# Designing a minibinder against CheW

The target is the chemotaxis protein CheW from Pigmentibacter.

Target sequence: MNKEKEQEILKKRAIELSISLDEEKNNFETIEIVEFRLSDERYAIESTSVREVYSLKEFTQLPSIPKYILGIMNIRGEIVTVVDLKVLFEIPKKELQNLQKVIVIEQNNLVLGILVDNIIGVYLQNINDIKLGIPTLTDIRSEFLLGVTKDQLVIIDAIKFINEIKLC

Starting binder: HLSVGAKILLFRASEYLEEKGLKIVVKTKEEGLELIKEALKEQYGEDPDEVLKRGFSPKDVEEAAEEIVRIYSQ

Modelled complex:
Amino acid sequence: MNKEKEQEILKKRAIELSISLDEEKNNFETIEIVEFRLSDERYAIESTSVREVYSLKEFTQLPSIPKYILGIMNIRGEIVTVVDLKVLFEIPKKELQNLQKVIVIEQNNLVLGILVDNIIGVYLQNINDIKLGIPTLTDIRSEFLLGVTKDQLVIIDAIKFINEIKLC
Amino acid sequence: HLSVGAKILLFRASEYLEEKGLKIVVKTKEEGLELIKEALKEQYGEDPDEVLKRGFSPKDVEEAAEEIVRIYSQ
């Protein structure tokens, strides 16, 4: 895939994420992201896919499902499947001081929860700092990434993730 | 409707109140902001002004404080 196509994809995503292209002279194309932690690693996902956030409390484990599926939670009467990203991405567990969080993402009437260790903030990420497609990555993470920044922020492609993750 | 950043700040404030078992009345935006700061200080263990500056826009902060007043003004 050539670099012109990669830049077109990122640019299209920025427009779709309702990022204001400020007409002030010093602004750059950006996407809004929610940053979170998986152990000591920095991750993010597009904020426009995020519906809500909850603390991990009661959940129901399910038999005969992929190991990276934590289970289901009942959120205000809606049954939401929760993916344990540390298990999915094979990230070593770290002892935590606080309850884990569930970020509920939604795209085209598909709803999914992702289990994260902590939520750091919401801010604008310059799309030019995102390196699309890391050719040397061969692990499960590469299937769902939008890209990685120079300061090691791993950005998940929320649309790809929710549409392609196998829940059974 | 609230921005995602405002939703996260509201969530932090409500989580803080639940963990502490506090019932409070919040009547002003300034009181709402102070609740957010107390929650962030407890949950991040650092200066809440730095947490807010690093991770949230002023619009997110204002929206969260206003929503806290709307929810807890009674």

All structures and effects described here come from a structural model and are plausible predictions, not measurements.

## The start of helix 1

The first step, K7E, is expected to hurt badly. Binder K7 donates a hydrogen bond to the backbone of target R51. Glutamate cannot do this and also reverses the charge, which may be why the model no longer places the binder reliably.

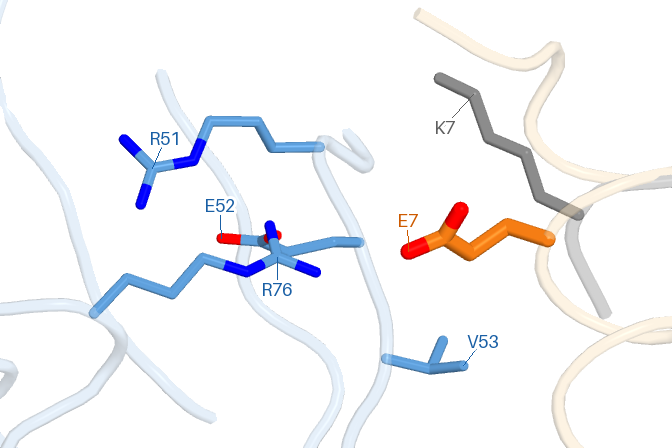
K7E beside target R51, E52 and V53, with the old side chain in gray, the new one in orange and target residues in blue. Here and below, any dashes link polar atoms that lie close in one sampled model; the description keeps to bonds found in a majority of the models.

G5P scores below the starting design. Binder G5 only grazes target V122, yet with proline the pose becomes uncertain. Proline lacks a backbone NH and may distort the helix.

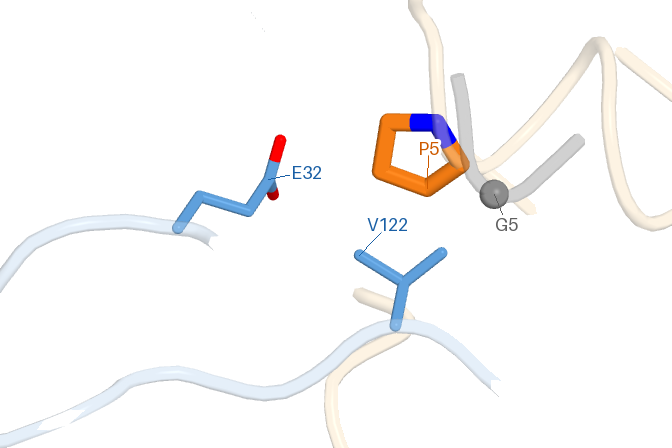
G5P with target E32 and V122.

H1S is expected to help and becomes the incumbent, the best design so far, on which further substitutions are made. Neither residue at the binder's N-terminus holds a target contact, so contacts do not explain the gain.

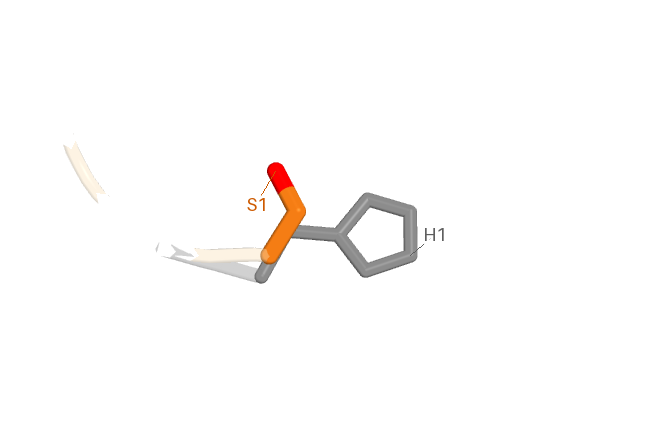
H1S, with no target residue near enough to draw.

## The middle of helix 1

Together, F11L, E15Y, E18Q and Q43W score far below the incumbent. Binder F11 rests against target V53, Y54, S55 and K101. Binder E15 hydrogen-bonds to target S55 and pairs with K101, while binder E18 pairs with target K57; Q43 has no lasting contact. The variant finds no dependable pose, plausibly because it gives up the ring and both acids, though the causes cannot be separated.

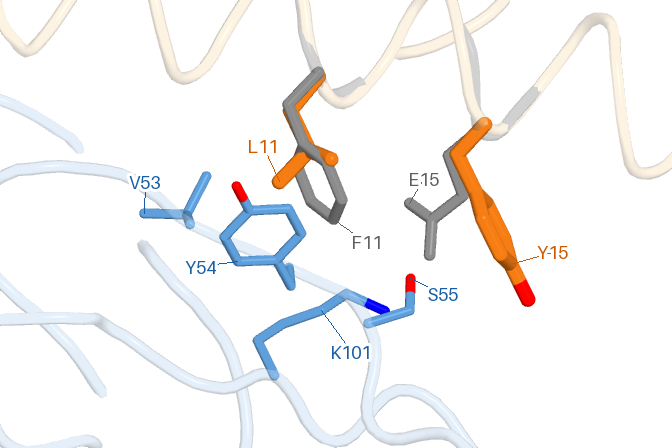
F11L and E15Y laid onto the earlier pose, with target V53, Y54, S55 and K101.

With F11V and E15K, the binder is much less likely to bind, by the model, and its placement is unresolved. Valine has less surface to offer than phenylalanine, and lysine would bring a positive charge toward target K101. Either could be responsible.

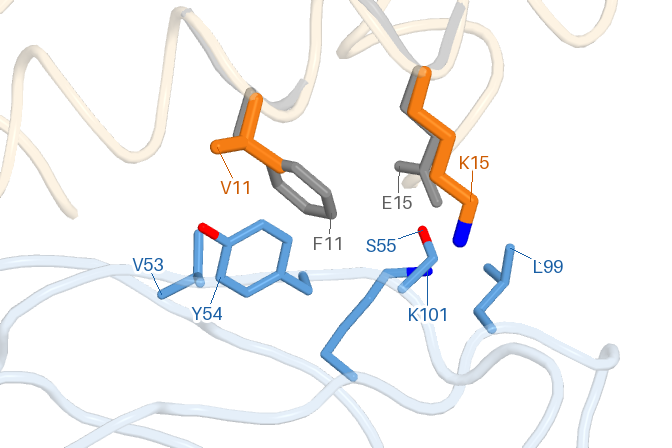
F11V and E15K laid onto the earlier pose, with target V53, Y54, S55 and K101.

## Helix 2 and its neighbors

The predicted effect of Q43E is positive, and it joins the incumbent. Where glutamine made no steady contact, binder E43 forms a salt bridge with target K101, hydrogen-bonds to N118, and meets N98 through packing and a backbone hydrogen bond. Binder E15 gives up K101, but the new polar network apparently outweighs that.

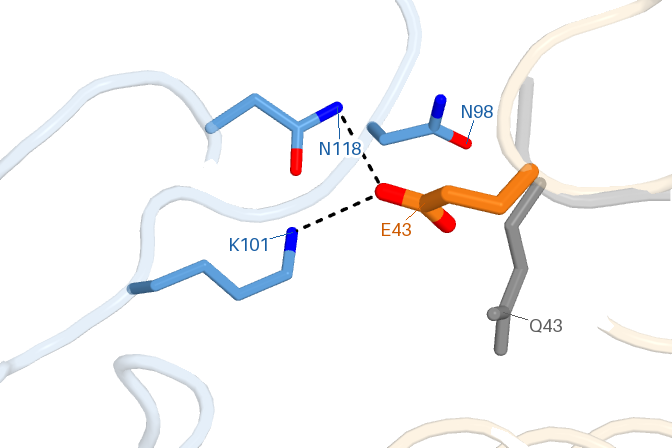
Q43E with target N98, K101 and N118.

G5E with E43D scores far below the incumbent and leaves no clear pose. Aspartate keeps the charge but may be too short to reach target K101 and N118. Alternatively, glutamate at binder position 5 may crowd target V122.

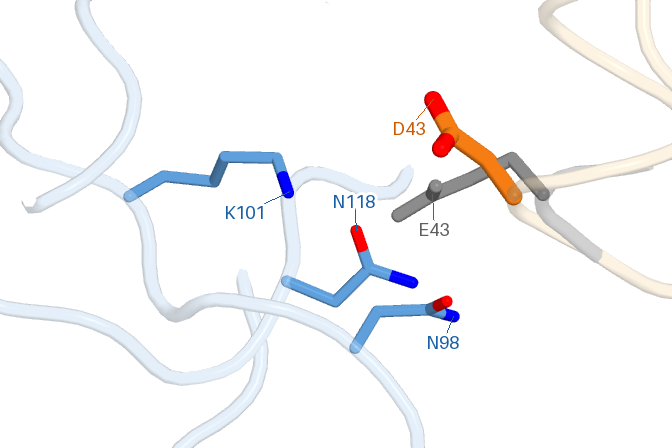
E43D with target N98, K101 and N118.

E43L alone is expected to hurt greatly. Leucine still lies against target N98 and N118, but the salt bridge and hydrogen bonds are gone. Binder R12 also releases N118, and binder E15 regains K101 without rescuing the design. Packing alone seems a poor replacement for glutamate's polar contacts.

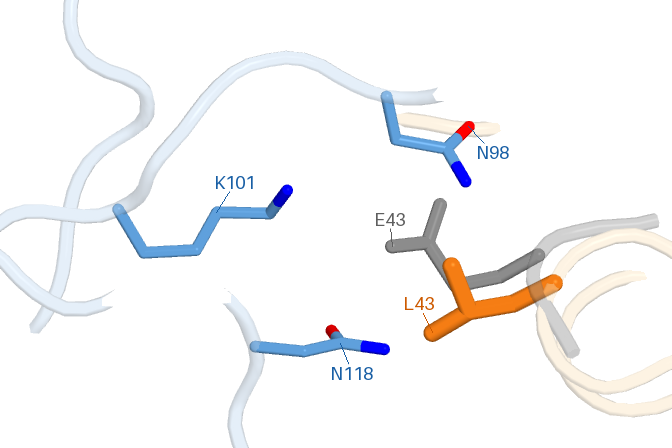
E43L with target N98, K101 and N118.

For E15D, E18A, E43A and F56Y together, the predicted effect is strongly negative. Binder E15, now bonded to target S55 and K57, becomes an aspartate that merely brushes S55. Binder A18 loses K57, and A43 scarcely reaches target N98. Binder Y56 sits on target G121 as F56 did, so the lost polar contacts are the likelier cause.

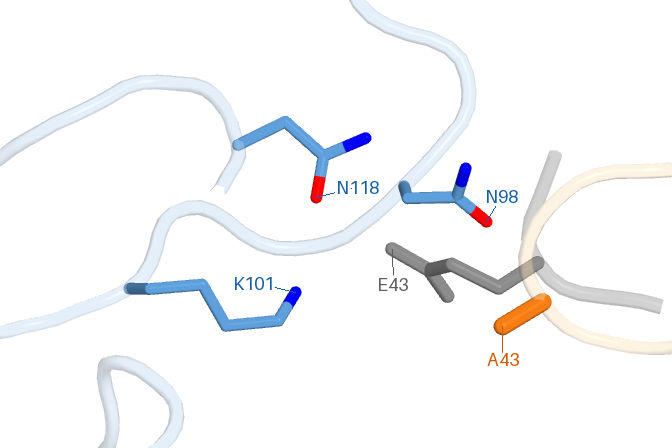
E43A with target N98, K101 and N118.

## Aromatic residues of helices 1 and 2

The combination K7A, F11W, E18R and Y44F scores well below the incumbent, a large drop. Binder W11 keeps the partners of F11, but A7 loses the bond to target R51, and R18 faces target K57 with a like charge. Binder F44 leans on target I120 but lacks the hydroxyl that bonded to the I119 backbone. Tryptophan's own effect cannot be read from this mixture.

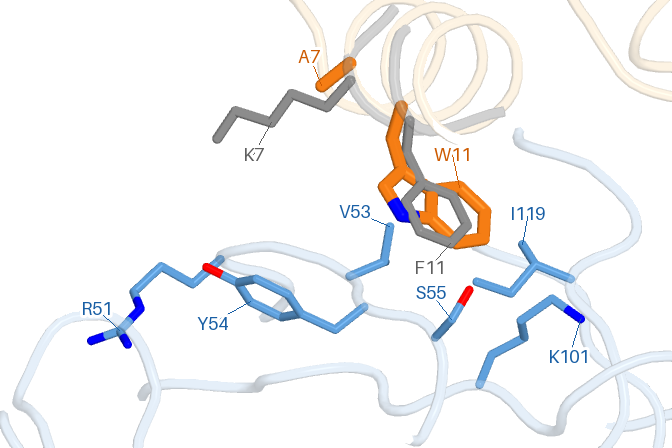
F11W and K7A with target R51, V53, Y54, S55 and K101.

V4A, E18Q, E43L and Y44F make binding much less likely, by the model, which cannot settle on a pose. Alanine shrinks the binder side chain that nestles against target S47 and V50. The others remove two acids and a hydroxyl, and E43L is already costly alone.

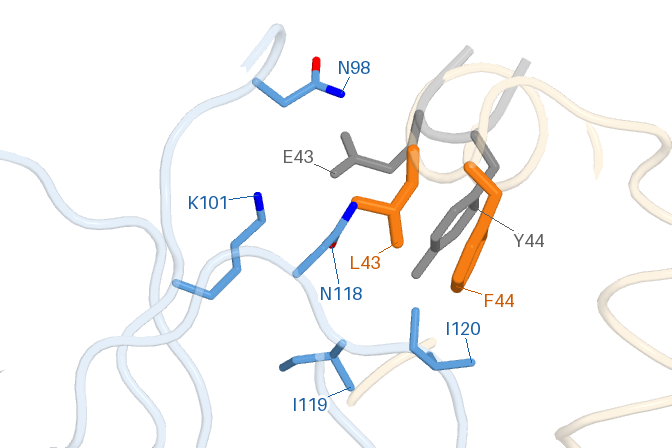
E43L and Y44F laid onto the earlier pose, with target N98, K101, N118 and I120.

## Along the target strand from N118 to Y123

G55F with V69L scores above the incumbent, and both are carried forward. Binder F55 keeps glycine's backbone hydrogen bond to target V122 and adds packing against I120 and Y123. Binder Y44 now packs against target I120 and bonds to its backbone, while E43 lets go of target N98 and yields K101 to E15. Binder position 69 stays out of contact, so the added hydrophobic packing is a plausible explanation, though it is not isolated.

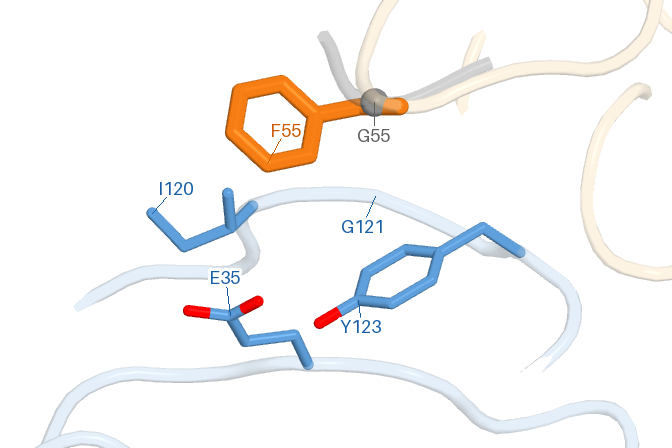
G55F with target I120, G121 and Y123.

## Side chains projecting from helix 1

F11Y has a large negative predicted effect. The added hydroxyl hydrogen-bonds to target S55, and binder K7 gains a salt bridge with target E52, but the ring no longer packs against K101. That loss, or the cost of taking a hydroxyl out of water, may dominate. Extra hydrogen bonds do not guarantee a better design.

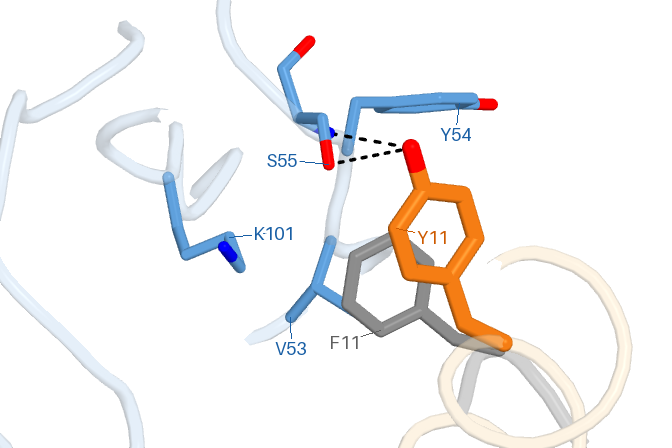
F11Y with target V53, Y54, S55 and K101.

Combining V4Y, E15D, Y44D and F56L is expected to hurt severely, and no reliable pose emerges. Tyrosine may be too bulky where binder V4 meets target V50. The rest shorten the acid reaching target S55 and K101, and remove the rings lying on target I120 and G121.

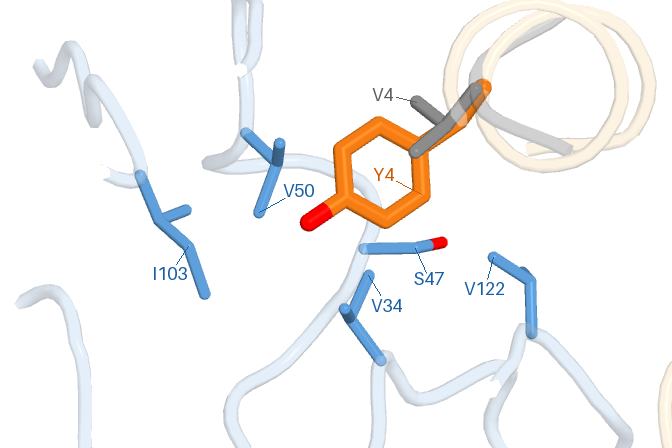
V4Y laid onto the earlier pose, with target V34, S47 and V50.

G5R, E15K, E18Y and R54T score far below the incumbent, again without a defined pose. Binder G5 and R54 only skim target V122 and Y123, respectively. Losing the acids that pair with target K101 and K57 is a likely problem, although a large arginine at position 5 could also interfere.

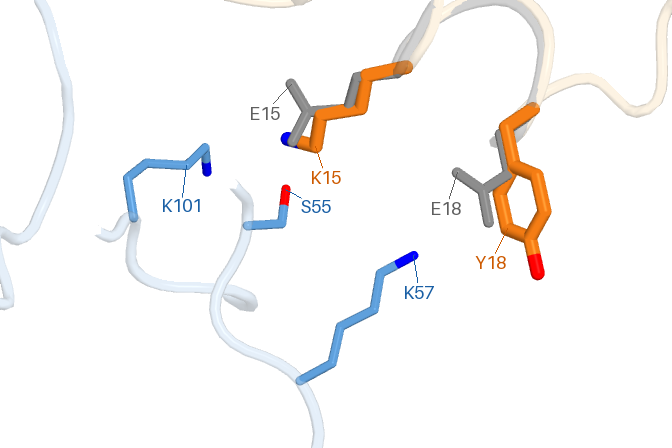
E15K and E18Y laid onto the earlier pose, with target S55, K57 and K101.

## Around target I120 and G121

Y44H with F55G is expected to hurt. Binder H44 makes only glancing contact with target N118 and I119, giving up tyrosine's hold on I120. Binder G55 retains the backbone bond to target V122 but cannot pack against I120 and Y123. Binder E43 returns to target N98 and E15 moves to K57, apparently without making up the loss.

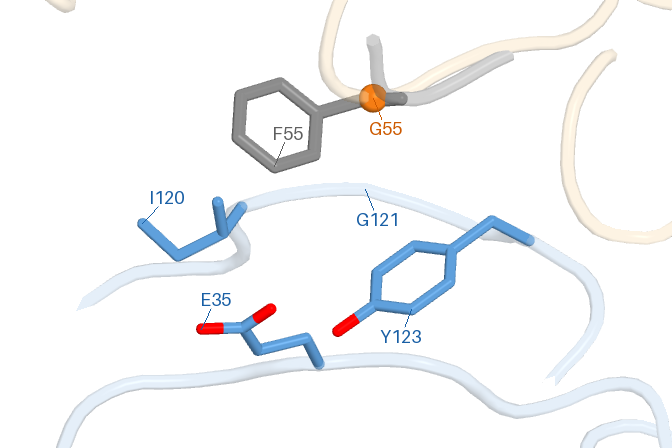
F55G with target I120, G121 and Y123.

F56L leaves the design far less likely to bind, by the model. Binder F56 lies on target G121, whose lack of a side chain lets a flat ring approach the backbone. Leucine contacts target Y123 instead, and binder R12 loses its hydrogen bonds to N118 and I119. The ring may help keep the binder seated along this strand.

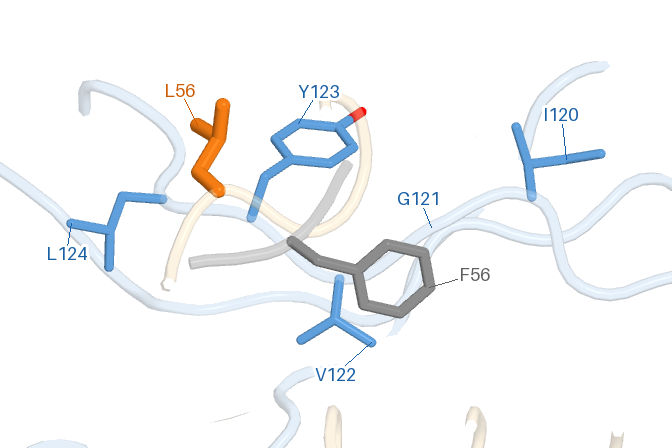
F56L with target I120, G121, V122 and Y123.

R12Q, Y44H, V51S and F55G together score above the incumbent, and all are kept. Binder R12 bonded to target N118 and I119 but sat near the like charge of K101; Q12 just brushes I119. Binder H44 now hydrogen-bonds to target N118, E43 regains K101 and its backbone bond with N98, and E15 shifts to K57. Binder G55 keeps its bond to target V122, and position 51 remains out of contact.

Since Y44H with F55G is unfavorable without them, R12Q, V51S or both must make the difference. Relieving repulsion near target K101 is a reasonable guess, but neither is tested alone.

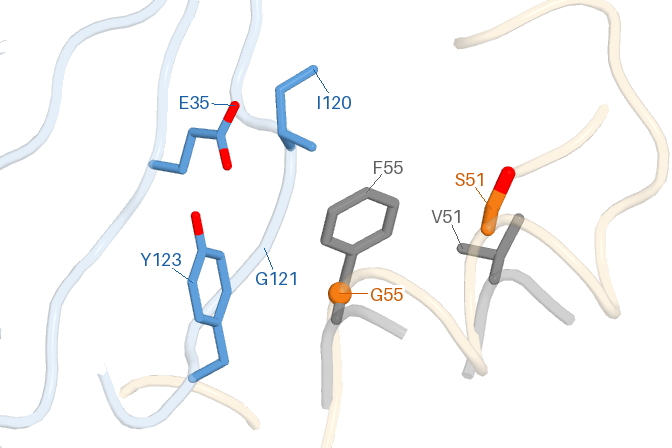
F55G and V51S with target I120, G121 and Y123.

## What CheW asks of a binder

The best design carries H1S, R12Q, Q43E, Y44H, V51S and V69L. It scores far above the start, with a confidently predicted interface.

Final binder: SLSVGAKILLFQASEYLEEKGLKIVVKTKEEGLELIKEALKEEHGEDPDESLKRGFSPKDVEEAAEEILRIYSQ

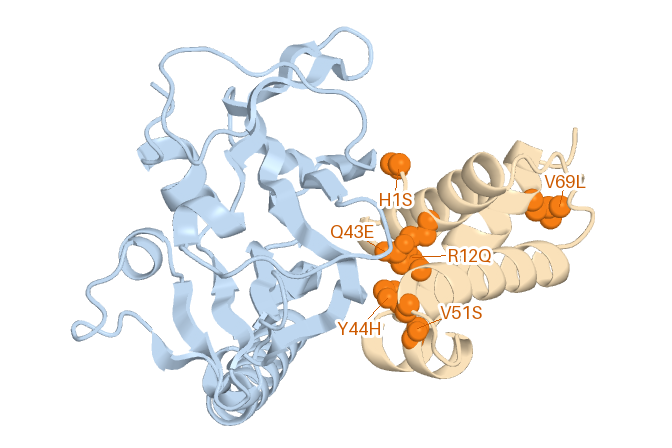
The final complex, with the target in pale blue, the binder in pale orange and side chains that differ from the start as orange spheres.

The predictions favor a hydrophobic face on helix 1: binder V4 against target S47 and V50, I8 against V34, V53 and I119, and phenylalanine at 11 across V53 to S55 and K101. Beside it, binder K7 supplies a hydrogen-bond donor for the backbone of target R51.

They also favor glutamates facing the target's lysines, with binder E15 and E18 at K57 and E43 at K101. Position 43 has the most direct evidence. Along the target strand, binder F56 covers I120 and G121, and the backbone of position 55 bonds to V122. Histidine at 44, bonded to target N118, is favored only in the design that also has Q12 and S51.

The substitutions to avoid on their own evidence are K7E, G5P, F11Y, E43L and F56L. Shortened acids and added positive charges near target K57 and K101 also look unfavorable, though they are tested only alongside other changes.